Target, an acylphosphatase from Actinomycetes: MTDESDVRGREVRGRDDGDRDDGGRDQGACTEKSQLVIWVTGQVQGVGFRWWVREQASALGLGGSASNLEDGSVEIVLEGTRSDCAEVLAKVQRGGAPGRVESAVHRWGPRTGATTFTVS

Starting binder, a nanobody: EVQLVESGGGLVQAGGSLRLSCAASGSISSILAGGWYRQAPGKQRVVVASIYDSGSTDYSNSVKGRFTISRDNAKNTVYLQMNSLKPEDTAVYYCWLYDDDRGFYWGQGTQVTVSS

Backbone model:
Amino acid sequence: MTDESDVRGREVRGRDDGDRDDGGRDQGACTEKSQLVIWVTGQVQGVGFRWWVREQASALGLGGSASNLEDGSVEIVLEGTRSDCAEVLAKVQRGGAPGRVESAVHRWGPRTGATTFTVS
Amino acid sequence: EVQLVESGGGLVQAGGSLRLSCAASGSISSILAGGWYRQAPGKQRVVVASIYDSGSTDYSNSVKGRFTISRDNAKNTVYLQMNSLKPEDTAVYYCWLYDDDRGFYWGQGTQVTVSS
């Protein structure tokens, strides 16, 4: 039952850039819809990882996608409130997903209007 | 600069309770998520509990019904109430927080030892 996923050492990105407080967070930043892109490395293709991400995203009503990339990584795109997107990011980082997440690098940006979540 | 300070660990007999605290010091904007994981000697780290900005929570099956995670946003603090402790709960407990502005922060850990 307990997933043995490693939750520690892959988050160096979350501190360095792009994640700056814009000062308006309480007035709309946390609840205003945004895009979060996550690039996940490890044993994440062919293990049910993208389907698991879809389940997490769908439970929160997030749009976006989870896509296998040619280098073996998975690109996750999430669109929704910053709080809901951060919830999926935290679940990817903390463990419990199928496979083995070795790193997850993320970047915030403006939403593009995705309303459904697709896997490819 | 933000630092996480865990407290509340220690030695307790089986069946007892402890409350862990994880307080963020320094400038923090808004905690969007937080949680705890634990690591016993020679074992991999495992998830214990998480809490999100929505107020939703998750727990590993081994602690459901015994542990409760909560937060106090005014104090930038996440808590883990641990009841009905068992020797199998012995581990170093680490907190983590995700800040809206600065991303993830990881605590240094606090020892919890449950004796039979």

The site centred on a helical stretch of the target from Arg82 to Arg94, with strand residues His106 and Trp108 alongside and loop residues such as Cys30 nearby. Numbering is sequential along each chain and follows no antibody scheme. All structures and binding effects described here were computed, not measured. Each candidate carried two swaps in the parent, meaning the best binder so far.

## Candidate 1: positions 52 and 104

The swaps were tyrosine 52 to phenylalanine and phenylalanine 104 to methionine. In CDR2, Tyr52 lay against target Glu87 and Lys91 and hydrogen-bonded to Arg94, while Phe104 in CDR3 covered target Leu89, Ala90 and Gln93. The predicted classification was strongly affinity-reducing.

Phe52 kept the packing but lacked the hydroxyl for the hydrogen bond, and Met104 reached only target Gln93. Either loss could have mattered.

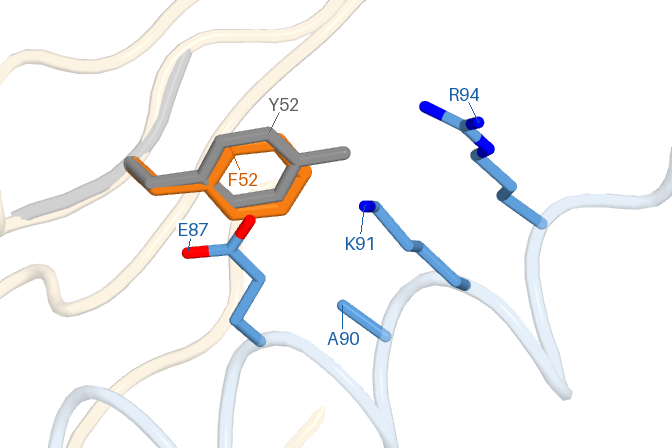
Tyrosine 52 to phenylalanine, with the old side chain gray, the new one orange and target Glu87, Ala90, Lys91 and Arg94 blue. Dashes in these pictures mark polar contacts in a single prediction; the text goes by what most predictions agree on, which may be fewer bonds.

## Candidate 2: positions 56 and 98

Serine 56 to lysine was paired with tyrosine 98 to threonine. Ser56 in CDR2 grazed target Glu87. Tyr98 in CDR3 rested on target Ala86, Leu89 and His106 and hydrogen-bonded to His106 and Trp108. What the pair did, basically, was cut predicted binding sharply.

No reliable complex emerged. Threonine was probably too short to span helix and strand as tyrosine had, though the lysine may have contributed.

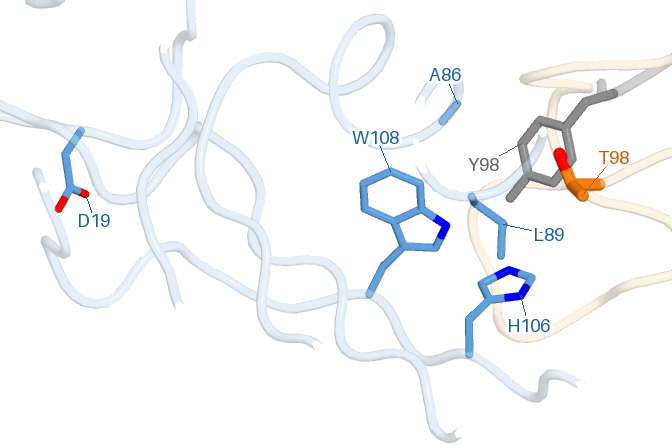
Tyrosine 98 to threonine, with target Ala86, Leu89, His106 and Trp108.

## Candidate 3: positions 32 and 52

Leucine 32 to proline came with tyrosine 52 to serine. Leu32 in CDR1 touched target Arg82 and Ala86, and Tyr52 met target Glu87, Lys91 and Arg94. For this variant, computed affinity declined steeply.

The binder could not be placed with confidence. Proline may have distorted CDR1, and serine offered no ring to lay against the helix.

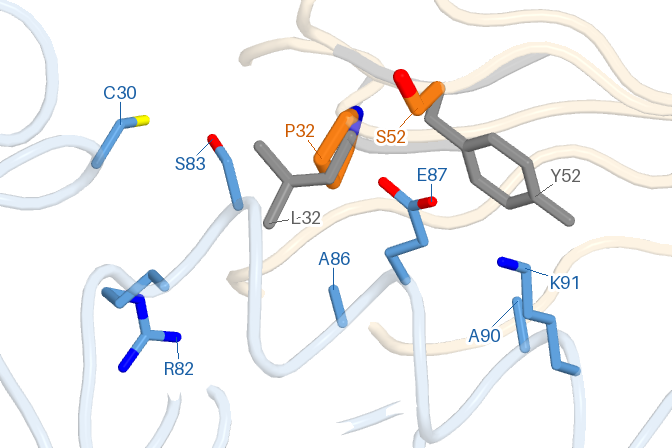
Leucine 32 to proline and tyrosine 52 to serine, with target Arg82, Ala86, Glu87 and Lys91.

## Candidate 4: positions 50 and 103

Next came serine 50 to threonine in CDR2 and glycine 103 to serine in CDR3. Ser50 brushed target Arg94, and Gly103 had no lasting contact. With the parent as the baseline, the swaps greatly lowered predicted affinity.

The binding arrangement was uncertain, and the old contacts did not explain the loss. These positions may have had little room for extra atoms.

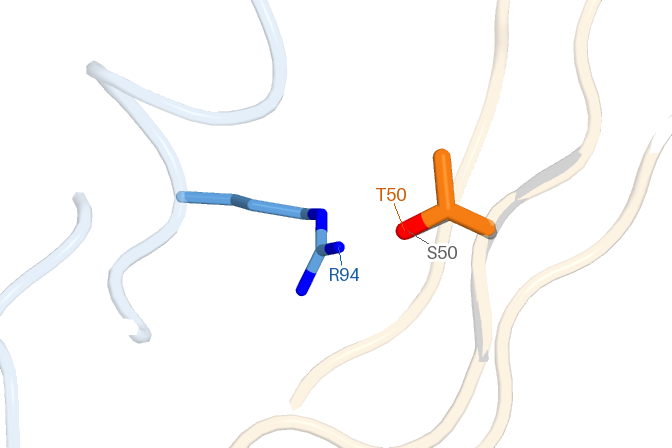
Serine 50 to threonine, with target Arg94.

## Candidate 5: positions 98 and 101

This candidate combined tyrosine 98 to isoleucine and aspartate 101 to tyrosine, both in CDR3. Tyr98 bridged the target's helix and strand, while Asp101 skimmed target Asp19 and Arg20. The model said the pair weakened the interface severely.

It gave no dependable placement. Isoleucine is hydrophobic but cannot make tyrosine's side-chain hydrogen bonds, a plausible part of the cost.

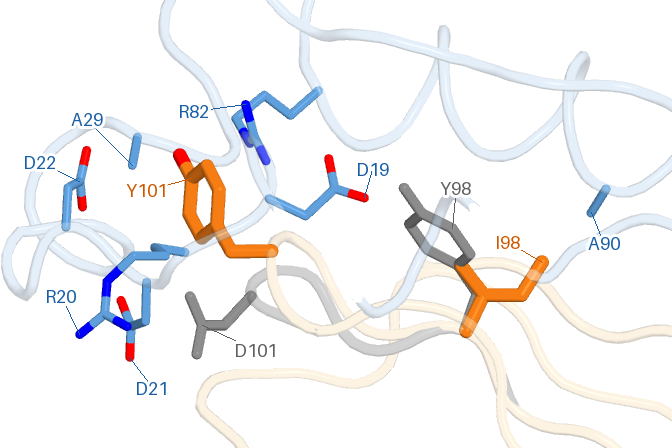
Tyrosine 98 to isoleucine and aspartate 101 to tyrosine, with target Asp19, Arg20, Arg82 and Ala90.

## Candidate 6: positions 30 and 53

The swaps were serine 30 to threonine in CDR1 and aspartate 53 to tyrosine in CDR2. Ser30 grazed target Cys30, and Asp53 touched and hydrogen-bonded to target Ser83. The prediction classed this mutant as affinity-enhancing, and it became the parent.

Thr30 stayed marginal. Tyr53 gave up the hydrogen bond but lay against both target Cys30 and Ser83, and the binder shifted so that its Leu32 also met Ser83. Broader packing probably helped, although neither swap was tested alone.

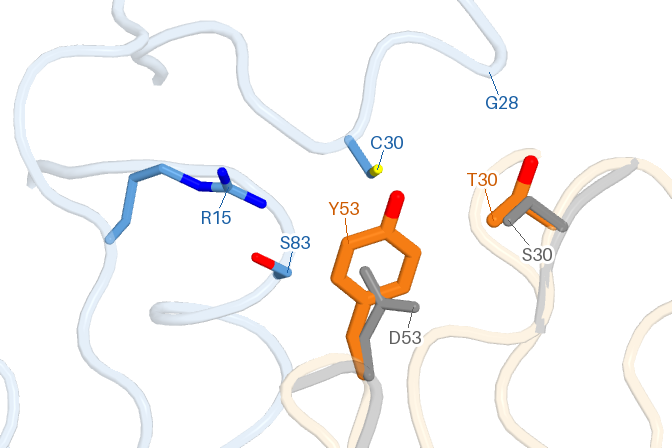
Serine 30 to threonine and aspartate 53 to tyrosine, with target Gly28, Cys30 and Ser83.

## Candidate 7: positions 101 and 104

Aspartate 101 to asparagine accompanied phenylalanine 104 to tryptophan. In this parent, Asp101 formed a salt bridge with target Arg25, and Phe104 touched target Leu89 and Gln93. In essence, the swaps boosted predicted binding, and both were carried forward.

Asn101 lost the bridge and only brushed target Arg13. Trp104 covered target Leu89, Ala90 and Gln93, and in the shifted complex binder Ser50 hydrogen-bonded to target Arg94. The larger ring may have fitted the helix well enough to outweigh the lost charge pair.

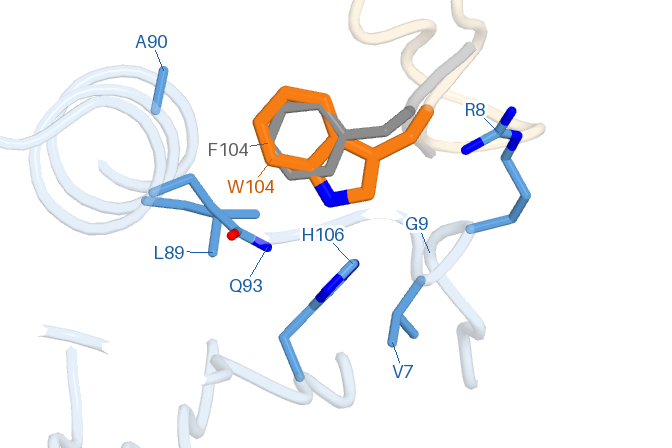
Phenylalanine 104 to tryptophan, with target Leu89, Ala90 and Gln93.

## Candidate 8: positions 53 and 104

Tyrosine 53 to lysine was tried with tryptophan 104 to leucine. Tyr53 now rested on target Ser83, and Trp104 on target Leu89, Ala90 and Gln93. For this variant, modelled affinity fell far below the parent's.

No trustworthy arrangement was found. Removing both rings probably took away flat surfaces that lysine and leucine could not replace.

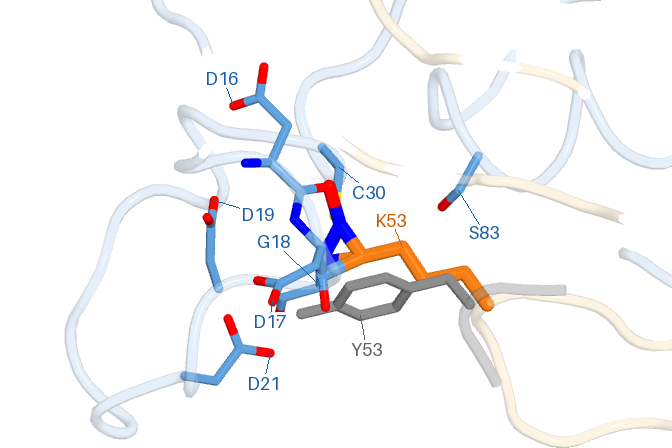
Tyrosine 53 to lysine, with target Asp19, Asp21, Cys30 and Ser83.

## Candidate 9: positions 32 and 52

Here the swaps were leucine 32 to glutamine and tyrosine 52 to leucine. Leu32 contacted target Arg82, Ser83 and Ala86, and Tyr52 engaged target Glu87, Lys91 and Arg94. Relative to the parent, they lowered expected affinity drastically.

The new contacts were unresolved. Glutamine may have been too polar beside target Ala86, and leucine, like the earlier replacements at 52, lacked tyrosine's far-reaching hydroxyl.

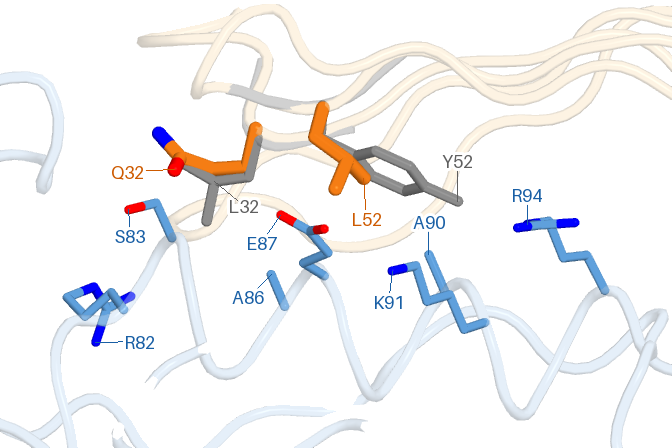
Leucine 32 to glutamine and tyrosine 52 to leucine, with target Arg82, Ala86, Glu87 and Arg94.

## Candidate 10: positions 53 and 100

Tyrosine 53 to lysine was paired with aspartate 100 to threonine. Tyr53 touched target Ser83, while Asp100 in CDR3 held target Arg82 through a salt bridge and a backbone hydrogen bond. According to the model, the interface became much weaker.

The binder found no convincing position. Neutral threonine could not keep the salt bridge, which may have compounded the loss of the ring.

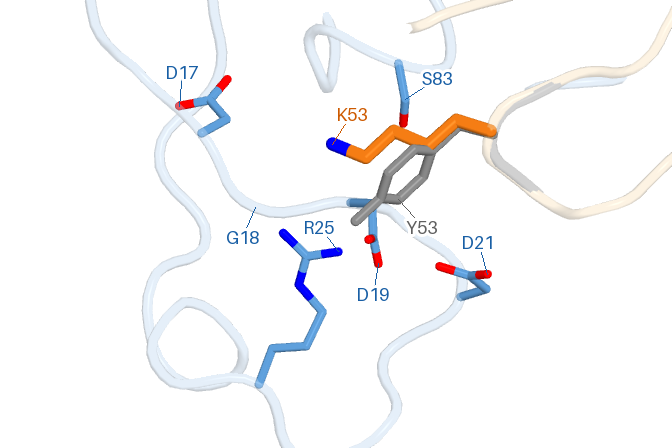
Tyrosine 53 to lysine, with target Asp21, Arg25 and Ser83.

## Candidate 11: positions 53 and 56

Both swaps fell in CDR2: tyrosine 53 to asparagine and serine 56 to tyrosine. Tyr53 sat against target Ser83, and Ser56 just reached target Glu87. The computed classification was affinity-reducing, by a wide margin.

The complex remained poorly defined. Asparagine may have offered too little packing surface, or Tyr56 may have crowded the helix.

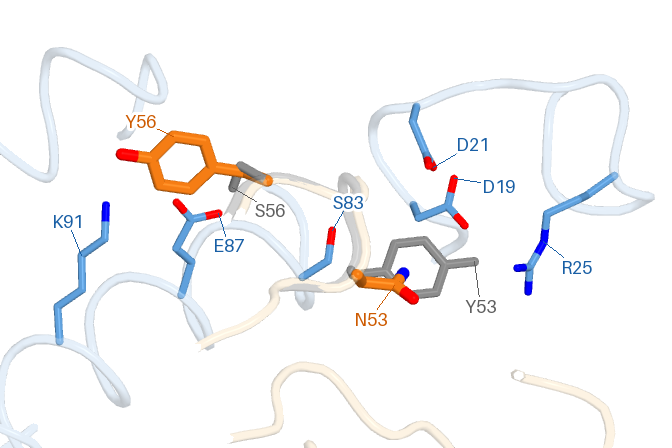
Tyrosine 53 to asparagine and serine 56 to tyrosine, with target Ser83, Glu87 and Lys91.

## Candidate 12: positions 98 and 102

Tyrosine 98 to valine came with arginine 102 to asparagine. Tyr98 still lay on the helix and bonded to target His106 and Trp108, whereas Arg102 in CDR3 skimmed target Glu11 and Arg13. What this did was reduce predicted binding heavily.

No placement was reliable. The missing tyrosine seemed the likelier cause, since valine has neither its reach nor its hydroxyl.

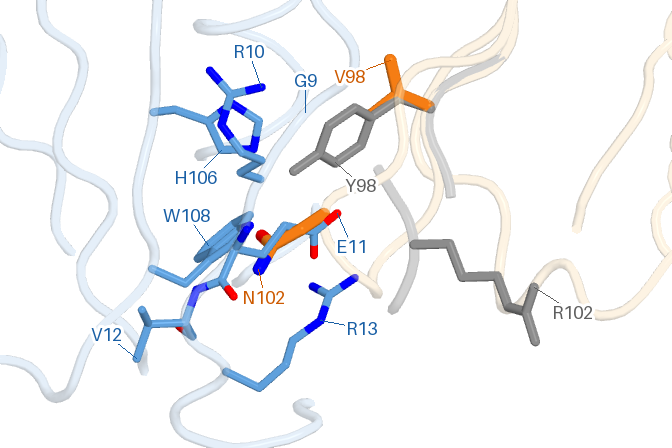
Tyrosine 98 to valine and arginine 102 to asparagine, with target Glu11, Arg13, His106 and Trp108.

## Candidate 13: positions 54 and 100

The swaps were serine 54 to lysine and aspartate 100 to tryptophan. Ser54 in CDR2 grazed target Glu87, and Asp100 paired with target Arg82. For this variant, predicted affinity declined.

Lys54 gained a salt bridge to target Asp84. Trp100 lay against target Ala29, Cys30 and Arg82 but lost both polar links to Arg82, and binder Ser50 lost its hold on target Arg94. The new contacts apparently did not repay those losses.

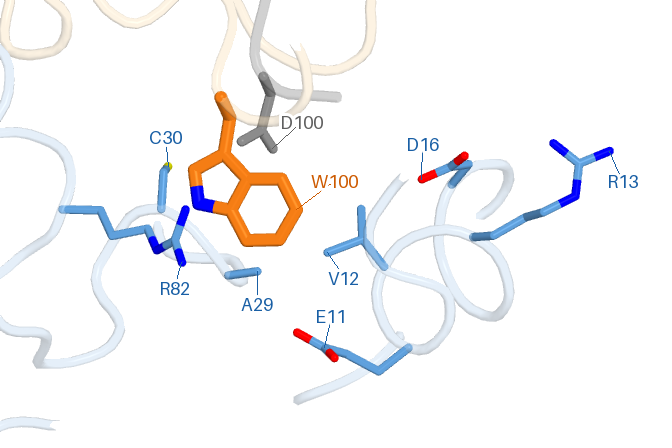
Aspartate 100 to tryptophan, with target Ala29, Cys30 and Arg82.

## Candidate 14: positions 52 and 98

This candidate joined tyrosine 52 to leucine with tyrosine 98 to isoleucine. Both rings lay on the helix, Tyr52 bonding to target Arg94 and Tyr98 to target His106 and Trp108. Against the parent baseline, the pair lowered computed affinity sharply.

Contacts could not be assigned. As before, hydrophobic character alone seemed a poor substitute for these tyrosines.

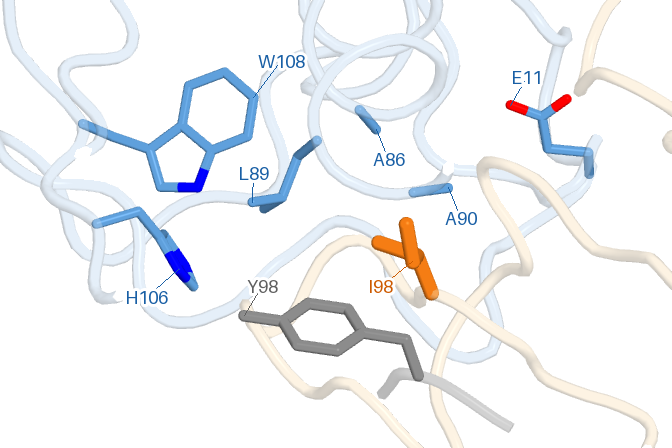
Tyrosine 98 to isoleucine, with target Ala86, Leu89, His106 and Trp108.

## Candidate 15: positions 53 and 102

Tyrosine 53 to arginine accompanied arginine 102 to histidine. Tyr53 contacted target Ser83, and Arg102 lightly touched target Glu11 and Arg13. The model said these swaps weakened the interface.

Arg53 reached target Cys30 and Ser83, while His102 had no stable partner. The binder shifted, and target Arg94 lost its hydrogen bond to binder Tyr52 and its packing with binder Ser50 and Asp58. That more distant loosening may explain the decline.

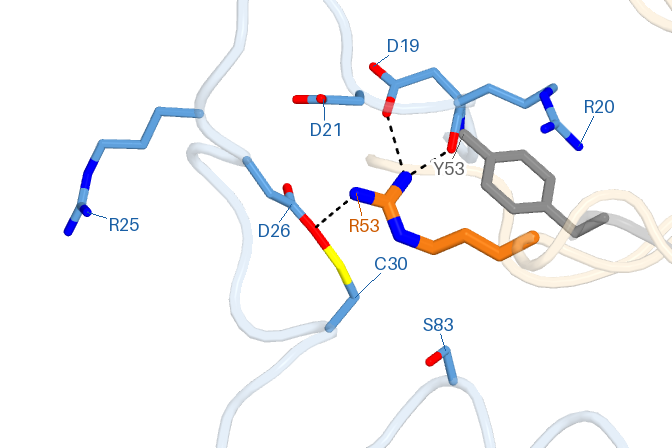
Tyrosine 53 to arginine, with target Arg25, Cys30 and Ser83.

## Candidate 16: positions 99 and 105

The swaps, both in CDR3, were aspartate 99 to isoleucine and tyrosine 105 to arginine. Neither old residue touched the target consistently. The predicted classification was affinity-enhancing, and both were kept.

Neither new residue made a lasting contact. The binder shifted, its Ser50 left target Arg94, and its Asp100 lost the backbone bond to target Arg82, so the contacts did not explain the gain. A change in loop shape or net charge may have contributed.

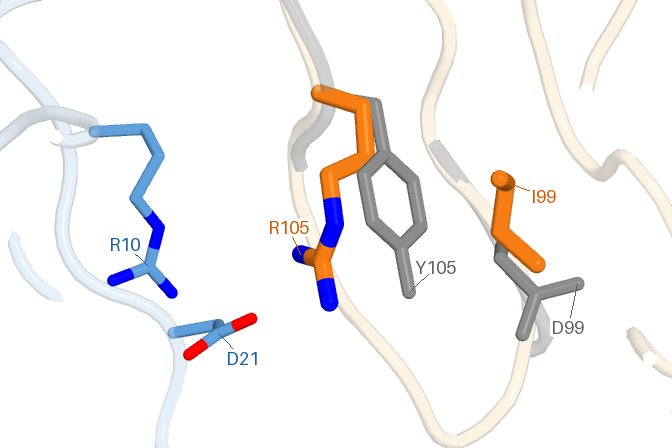
Aspartate 99 to isoleucine and tyrosine 105 to arginine, with target Arg10 and Asp21.

## The resulting design

Candidate 16 was the best overall: EVQLVESGGGLVQAGGSLRLSCAASGSISTILAGGWYRQAPGKQRVVVASIYYSGSTDYSNSVKGRFTISRDNAKNTVYLQMNSLKPEDTAVYYCWLYIDNRGWRWGQGTQVTVSS

It carried Thr30, Tyr53, Ile99, Asn101, Trp104 and Arg105, and was predicted to bind far better than the start, with a confidently modelled interface.

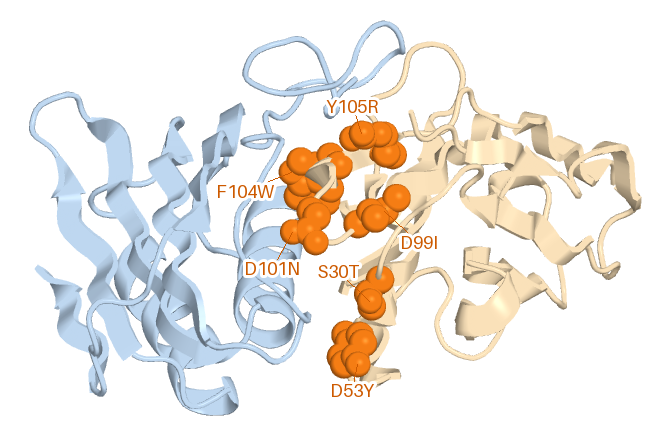
The final complex, with the target pale blue, the binder pale orange and the changed side chains as orange spheres.

## What the target wants

The predictions favored aromatic side chains along the target helix. Binder Tyr98 packed there while hydrogen-bonding to target His106 and Trp108. Trp104 covered target Leu89, Ala90 and Gln93, and Tyr53 met target Cys30 and Ser83. Tyrosine was also favored at binder position 52, against target Glu87 and Lys91, although its bond to Arg94 was absent from the final complex. Around these rings, the favored binder kept a nonpolar Leu32 beside target Ala86 and an acidic Asp100 opposite target Arg82.

Because swaps came in pairs, individual preferences remain inferences. The predictions argued against trading these rings for smaller, aliphatic or charged side chains, placing proline or glutamine at binder position 32, or removing the charge at 100. Candidates that enlarged binder Ser50, Ser54, Ser56 or Gly103 also fared worse, so keeping those residues small looked safer.